Engineer: How does a nanobody grip a site that combines an exposed strand, an acidic loop and a helix bearing both greasy and positively charged side chains? The target is a TonB C-terminal domain-containing protein from the Klebsiella/Raoultella group.

Target sequence: MKIPIILLAVALAGCSARPVNTIKFPDRAYQYGVYGTVHVQYDVSNDGRIENIVVNDDDEGFFTKQIVNDMKHWRLEKGHPKKAQKLIVAFERDRVRAKGGFLEN

Starting nanobody, numbered sequentially like the target: QVQLVESGGGLVQTGDSLRLSCAASGRTLSNSAMGWFRQAPGKERELVAAISGSGDTTYYADFAKGRFTISRDNAKNMLYLRMSSLKPEDTAVYYCAANDENVISTNREWYDYWGQGTQVTVSS

Backbone model:
Amino acid sequence: MKIPIILLAVALAGCSARPVNTIKFPDRAYQYGVYGTVHVQYDVSNDGRIENIVVNDDDEGFFTKQIVNDMKHWRLEKGHPKKAQKLIVAFERDRVRAKGGFLEN
Amino acid sequence: QVQLVESGGGLVQTGDSLRLSCAASGRTLSNSAMGWFRQAPGKERELVAAISGSGDTTYYADFAKGRFTISRDNAKNMLYLRMSSLKPEDTAVYYCAANDENVISTNREWYDYWGQGTQVTVSS
Repeated sequence: MKIPIILLAVALAGCSARPVNTIKFPDRAYQYGVYGTVHVQYDVSNDGRIENIVVNDDDEGFFTKQIVNDMKHWRLEKGHPKKAQKLIVAFERDRVRAKGGFLEN
Repeated sequence: QVQLVESGGGLVQTGDSLRLSCAASGRTLSNSAMGWFRQAPGKERELVAAISGSGDTTYYADFAKGRFTISRDNAKNMLYLRMSSLKPEDTAVYYCAANDENVISTNREWYDYWGQGTQVTVSS
């Protein structure tokens, strides 16, 4: 019983301690060696959630679904709504980098 | 089954205005992003303008800014595009499109529902 309880507590703490405002490299794009930069505009609700996502330069369609799905899980500080925030996501060979958006706050 | 039907295209002269309409049926699209795409002969289909389900957020391609206005009427399940100061390079088939994610994207592959298009021809 002790080991399962410790493992469960670590798993719960691990889940709650993870950074949540990230964007992963899409598996399909990585598998095919597809890289690129995507510009995203979004709003932040009073609730700290992401709304009104606009993606305007993912012409091959490899990145938009991953960006949208990950940003739906973003959690920002409540009570600080924002409009037309900009985010640049660079999908590179060895990493995903992001600039702007809530980090410009 | 969602169906989109465009109307309002035609032959006009440089400087004229047109209003395109898109009637949606099958279900209410008030939680769907909608947009207008266009395709000129020999070119790829490109986004002209898009609007969020609520109408609160819009996007315009650079060539449309200041000349075109996208709007929607969710009570009537309609999408509109008012085009003014038309130029010969605006000649294209204009398509209504929608997606269920309520996300605006310039990539046509993001949109699940399409109309058959309406021709707009702008003479010199």

Analyst: It has to satisfy backbone groups, cover nonpolar surface and accommodate charges within a small area. The starting design approaches with CDR3, flanked by CDR2. All structures and outcomes here are model predictions, and experiments might show something different.

Engineer: Take E101Y. In CDR3, Glu101 forms a salt bridge with the target's Lys72.

Analyst: The variant scores far below the starting design, and no reliable binding pose emerges. Tyrosine has no negative charge to offer the lysine, which probably matters.

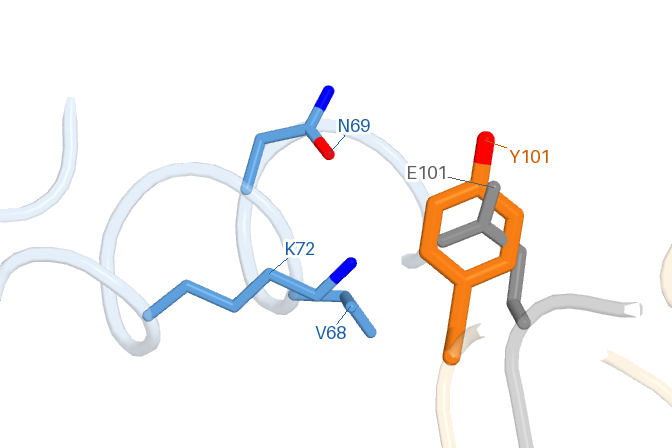
E101Y near target Val68, Asn69 and Lys72, with the old side chain gray, the new one orange and target residues blue. In every panel, a dashed line is a polar contact in that particular model; the description keeps to bonds found in a majority of the models.

Engineer: What about W110N? The binder's Trp110 lies against Thr64, Lys65 and Val68 on the target helix.

Analyst: It is predicted to impair binding. Asn110 touches and hydrogen-bonds to Thr64, but no longer reaches Lys65 or Val68, and the Glu101 salt bridge is among the contacts lost elsewhere. A small amide seems unable to replace the broad indole face.

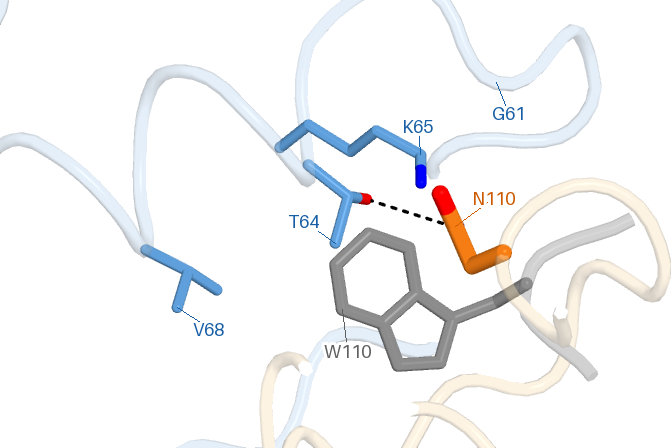
W110N beside target Thr64, Lys65 and Val68.

Engineer: T106S removes a methyl group. Thr106 in CDR3 pairs its backbone with target Val55, touches Asn56 and hydrogen-bonds to the Asp57 backbone.

Analyst: This is a poorer predicted binder, with an uncertain pose. Serine keeps the hydroxyl, so the methyl may supply packing or help hold the backbone extended.

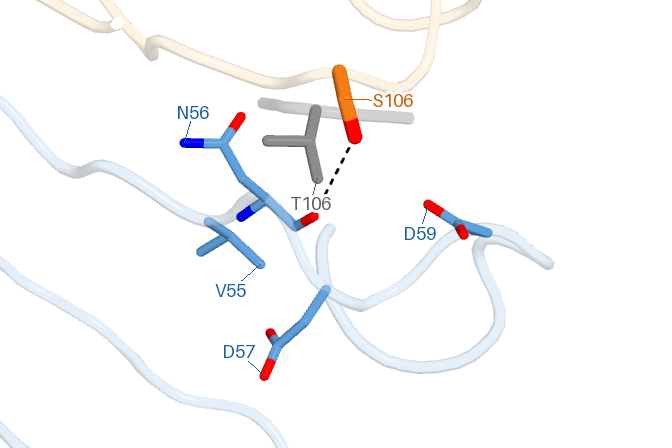
T106S with target Val55, Asn56, Asp57 and Asp59.

Engineer: In CDR2, Ser52 only grazes the target's Asn52. How does S52R fare?

Analyst: It is predicted to be severely damaging, and the complex cannot be modelled with confidence. Acidic target residues lie nearby, but arginine may simply be too large for this spot.

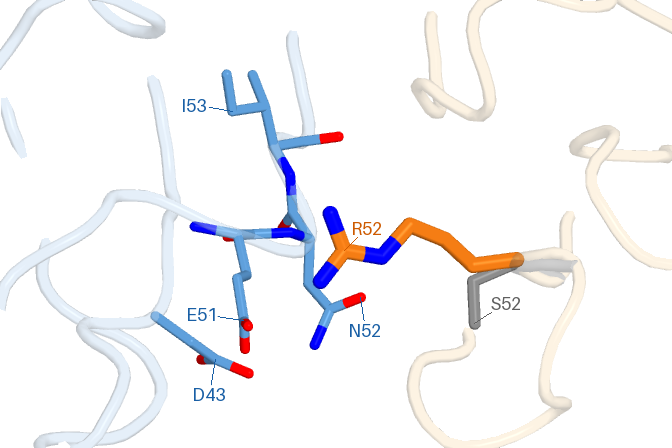
S52R, laid onto the earlier design's pose, near target Asp43, Glu51 and Asn52.

Engineer: E101F puts phenylalanine in place of the glutamate that pairs with target Lys72.

Analyst: That scores far below the incumbent, which is still the starting design, and has no dependable pose. Both aromatic replacements fare badly, suggesting that a ring cannot stand in for the carboxylate.

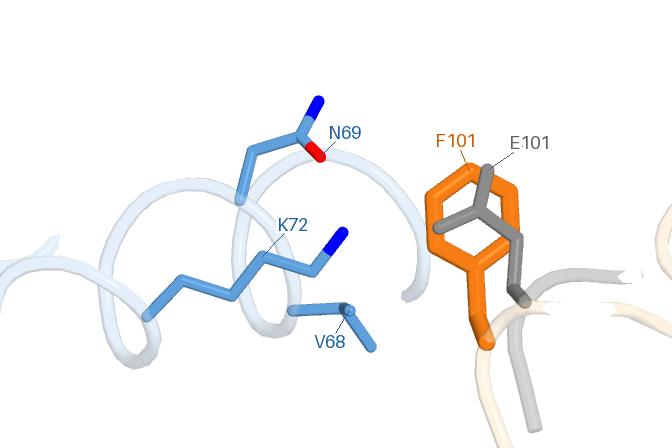
E101F facing target Val68, Asn69 and Lys72.

Engineer: And T57I, where CDR2's Thr57 rests against target Asn52?

Analyst: The edit is predicted to impair binding greatly, leaving the docking unresolved. A larger, wholly nonpolar side chain may sit poorly among these mostly polar neighbours.

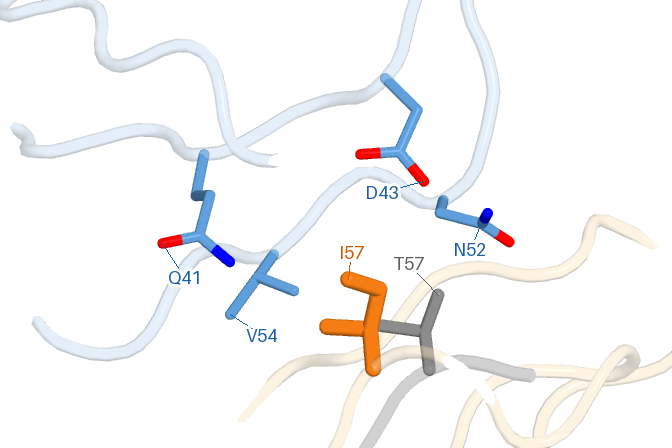
T57I among target Gln41, Asp43, Asn52 and Val54.

Engineer: V103F enlarges a CDR3 valine that nestles against the target's Ile53 and Val68.

Analyst: It scores below the incumbent, without a trustworthy pose. The surface is hydrophobic, but the space between strand and helix may be too tight for a ring.

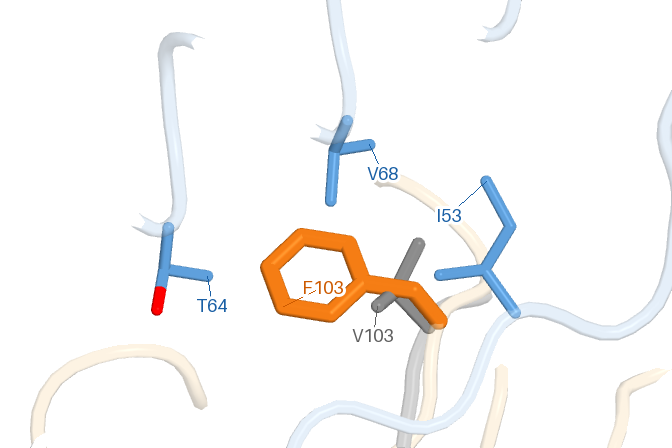
V103F beside target Ile53, Thr64 and Val68.

Engineer: Tyr59 in CDR2 covers target Val54 and Asn56. What does Y59R do?

Analyst: It makes a much poorer predicted binder, with no well-defined placement. Any attraction to the nearby aspartates apparently fails to make up for losing a flat ring against the strand.

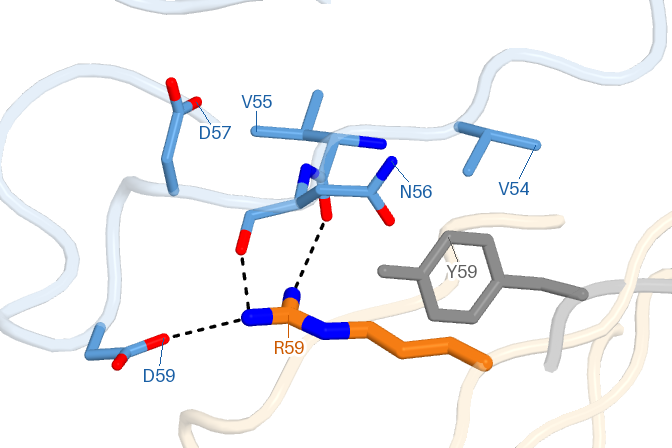
Y59R near target Val54, Asn56, Asp57 and Asp59.

Engineer: Consider I104V. The binder's Ile104 makes backbone hydrogen bonds with target Ile53 and Val55, while its side chain meets Val54.

Analyst: The variant scores far below the incumbent, and its pose is unreliable. Valine could make the same backbone bonds, so the missing carbon may be needed for side-chain packing.

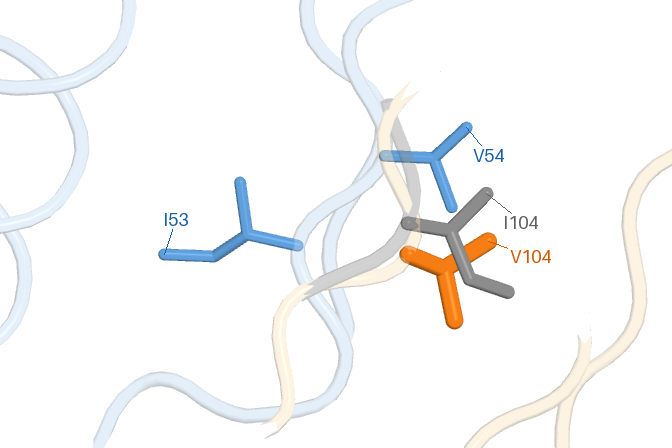
I104V against target Ile53 and Val54.

Engineer: I104L keeps the size of that isoleucine, which pairs with the strand and touches target Val54, but moves its branch.

Analyst: This too is predicted to be severely damaging, with no convincing pose. Size and hydrophobicity appear insufficient. Isoleucine branches next to the backbone, which suits an extended strand, and its exact shape may count.

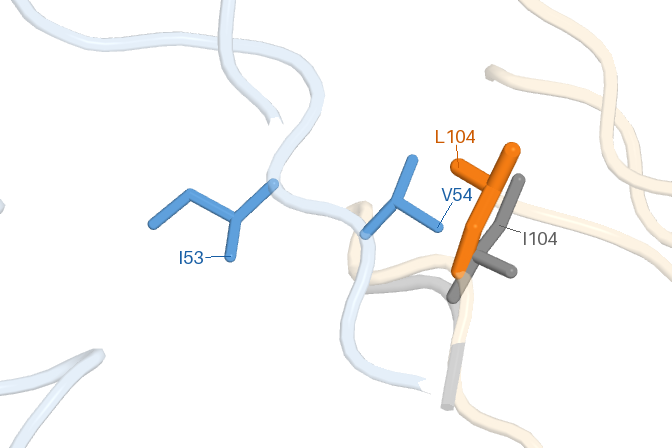
I104L alongside target Ile53 and Val54.

Engineer: What happens with S54G? The binder's Ser54, in CDR2, has no persistent contact with the target.

Analyst: It is predicted to improve binding and becomes the incumbent. Gly54 makes no steady contact either, so the interface offers no explanation. Glycine might let the loop turn more comfortably.

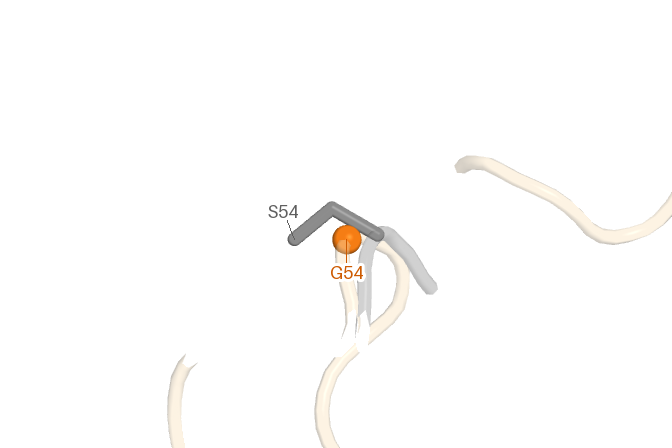
S54G, with no target residue close enough to draw.

Engineer: On that background, V103I adds one carbon to the valine touching target Ile53 and Val68.

Analyst: The result is a far poorer predicted binder that lacks a credible pose. Together with phenylalanine, it suggests little spare room, although the smaller addition costing more shows that bulk alone is not the explanation.

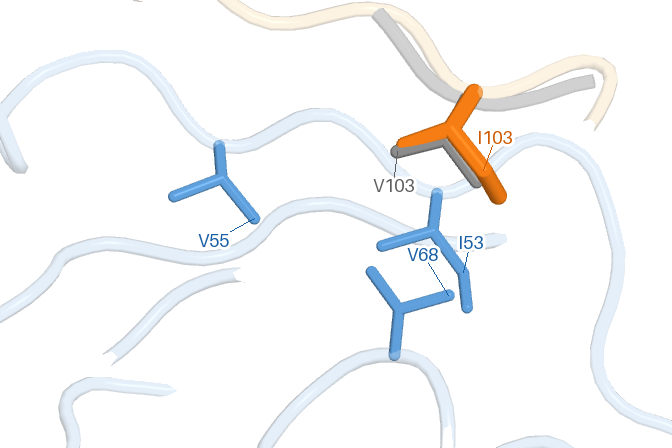
V103I near target Ile53, Val55 and Val68.

Engineer: N99D introduces a charge at CDR3's Asn99, which has no lasting target contact.

Analyst: It scores above the incumbent and is carried forward with S54G. Asp99 also makes no lasting contact, so the cause is unclear. An effect on loop shape or overall charge is possible.

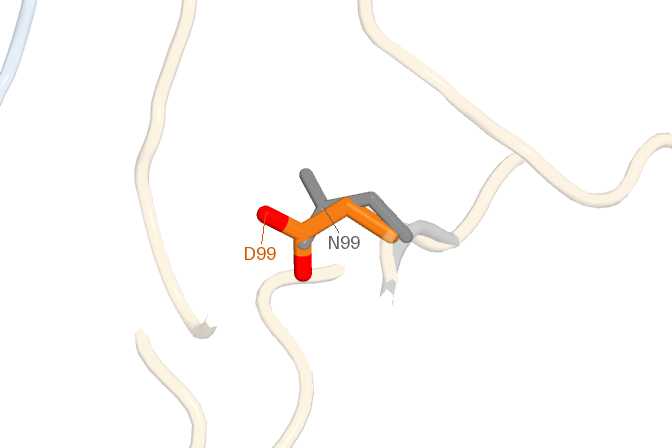
N99D, with no target residue within drawing range.

Engineer: How about T106V? In the incumbent, Thr106 pairs with the backbone of target Val55, and both touches and hydrogen-bonds to Asn56.

Analyst: It is predicted to impair binding sharply, and no firm pose is found. Valine keeps the branch without the hydroxyl, whereas serine keeps the hydroxyl without the branch. The position seems to need both.

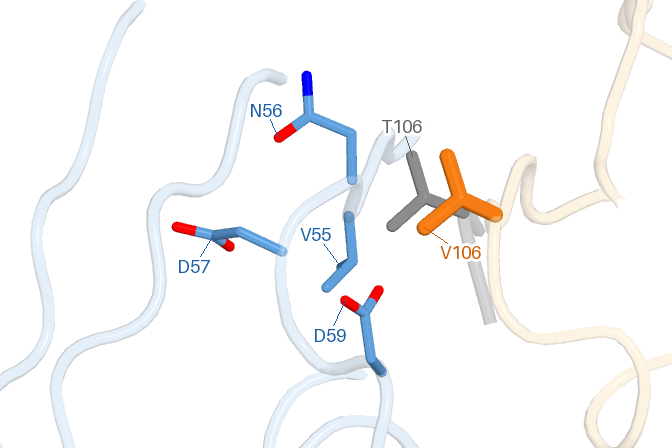
T106V beside target Val55, Asn56, Asp57 and Asp59.

Engineer: I104M gives an unbranched side chain to the residue that bonds with the target's Ile53 and Val55 backbone and contacts Val54.

Analyst: It scores far below the incumbent. Yet Met104 keeps the backbone bonds and touches Val54 and Asn52, while binder Asp56 gains a salt bridge to target Lys83 and binder Thr57 a hydrogen bond to Asn52. Those contacts don't explain the drop, though all the replacements point toward a need for isoleucine's particular shape.

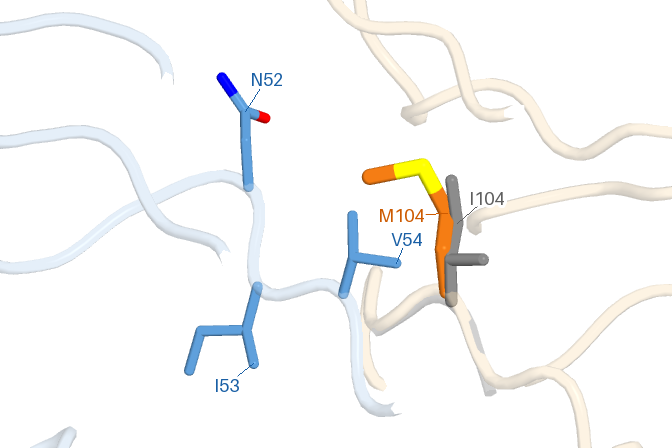
I104M with target Asn52, Ile53 and Val54.

Engineer: What of Y59Q? Tyr59 now leans on target Val54 and hydrogen-bonds to Asn56.

Analyst: The edit is predicted to be very damaging. Gln59 keeps the hydrogen bond but loses Val54, and the binder's Thr57 contact with Asn52 and Thr106 bond to Asn56 disappear. Binder Asp56 pairs with target Lys83 but also approaches the like-charged Asp43. As with arginine, the missing ring is a likely cause.

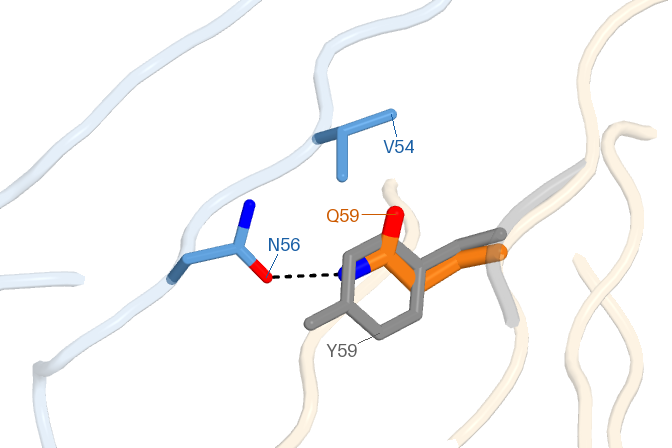
Y59Q next to target Val54 and Asn56.

Engineer: Asn107 in CDR3 hydrogen-bonds to the backbone of target Asp58. How does N107T compare?

Analyst: It is a poorer predicted binder. Thr107 retains that bond, so the contacts leave the loss unexplained. A branch beside the backbone may be awkward against the acidic loop.

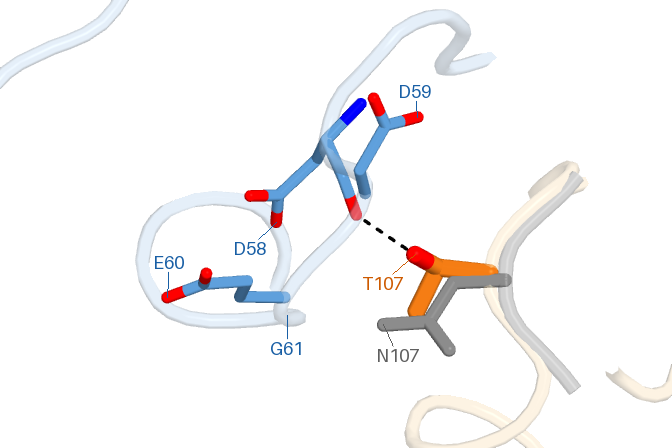
N107T along target Asp58, Asp59, Glu60 and Gly61.

Engineer: And N107S, replacing the same asparagine and its bond to the target's Asp58 backbone?

Analyst: This scores far above the incumbent and takes its place. Ser107 rests against Asp58 without that bond. Binder Ser105 now touches and hydrogen-bonds to target Thr64, and Thr106 bonds to the Asp57 backbone instead of Asn56, while Thr57 leaves Asn52. A small, unbranched residue may let CDR3 settle in a way that asparagine and threonine do not.

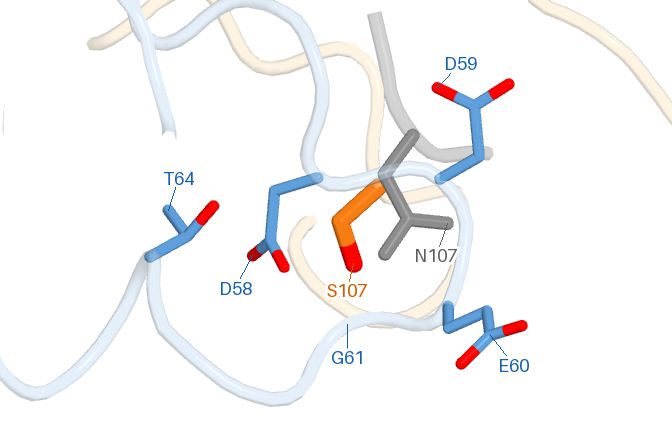
N107S near target Asp58, Asp59, Gly61 and Thr64.

Engineer: S105T adds a methyl to that Ser105, which touches and hydrogen-bonds to target Thr64.

Analyst: It is predicted to be tolerated, scoring about level, so the incumbent stays. Thr105 keeps those contacts and adds a hydrogen bond to the Val55 backbone, without evident benefit. Either hydroxyl side chain seems to serve.

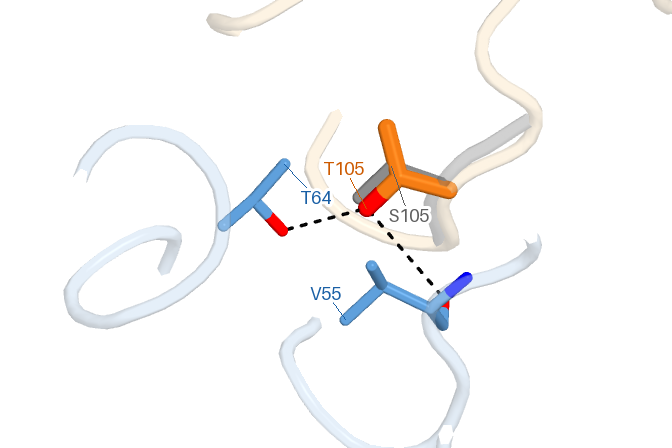
S105T with target Val55 and Thr64.

Engineer: Which design comes out best overall?

Analyst: S54G+N99D+N107S, which scores far above the start and has a confidently predicted interface.

Its sequence is: QVQLVESGGGLVQTGDSLRLSCAASGRTLSNSAMGWFRQAPGKERELVAAISGGGDTTYYADFAKGRFTISRDNAKNMLYLRMSSLKPEDTAVYYCAADDENVISTSREWYDYWGQGTQVTVSS

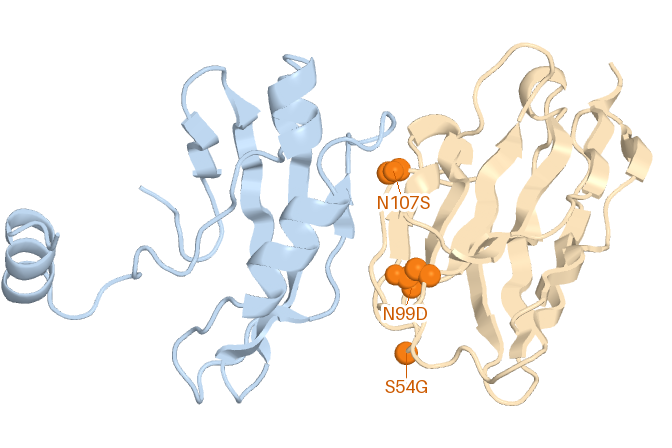
The final complex, with the target pale blue, the binder pale orange and side chains that differ from the start shown as orange spheres.

Engineer: So what does this target want from a binder?

Analyst: The predictions favor a CDR3 that pairs backbone to backbone with target Ile53 and Val55, using isoleucine at binder position 104 and threonine at 106. Around that core they favor a compact Val103 against Ile53 and Val68, a broad Trp110 over the helix, and an acidic Glu101 opposite Lys72. Serine or threonine at 105 meets Thr64, and a small Ser107 suits the acidic loop. In CDR2, they favor the Tyr59 ring at the target strand. The final model also pairs binder Glu109 with target Arg28, though no variant tests this.

Gly54 and Asp99 are predicted to help without steady target contact. The predictions argue against extra bulk at binder positions 52, 57 and 103, aromatics at 101, threonine at 107, and losing the rings at 59 and 110. At 104 and 106, even the closest chemical relatives are expected to weaken binding.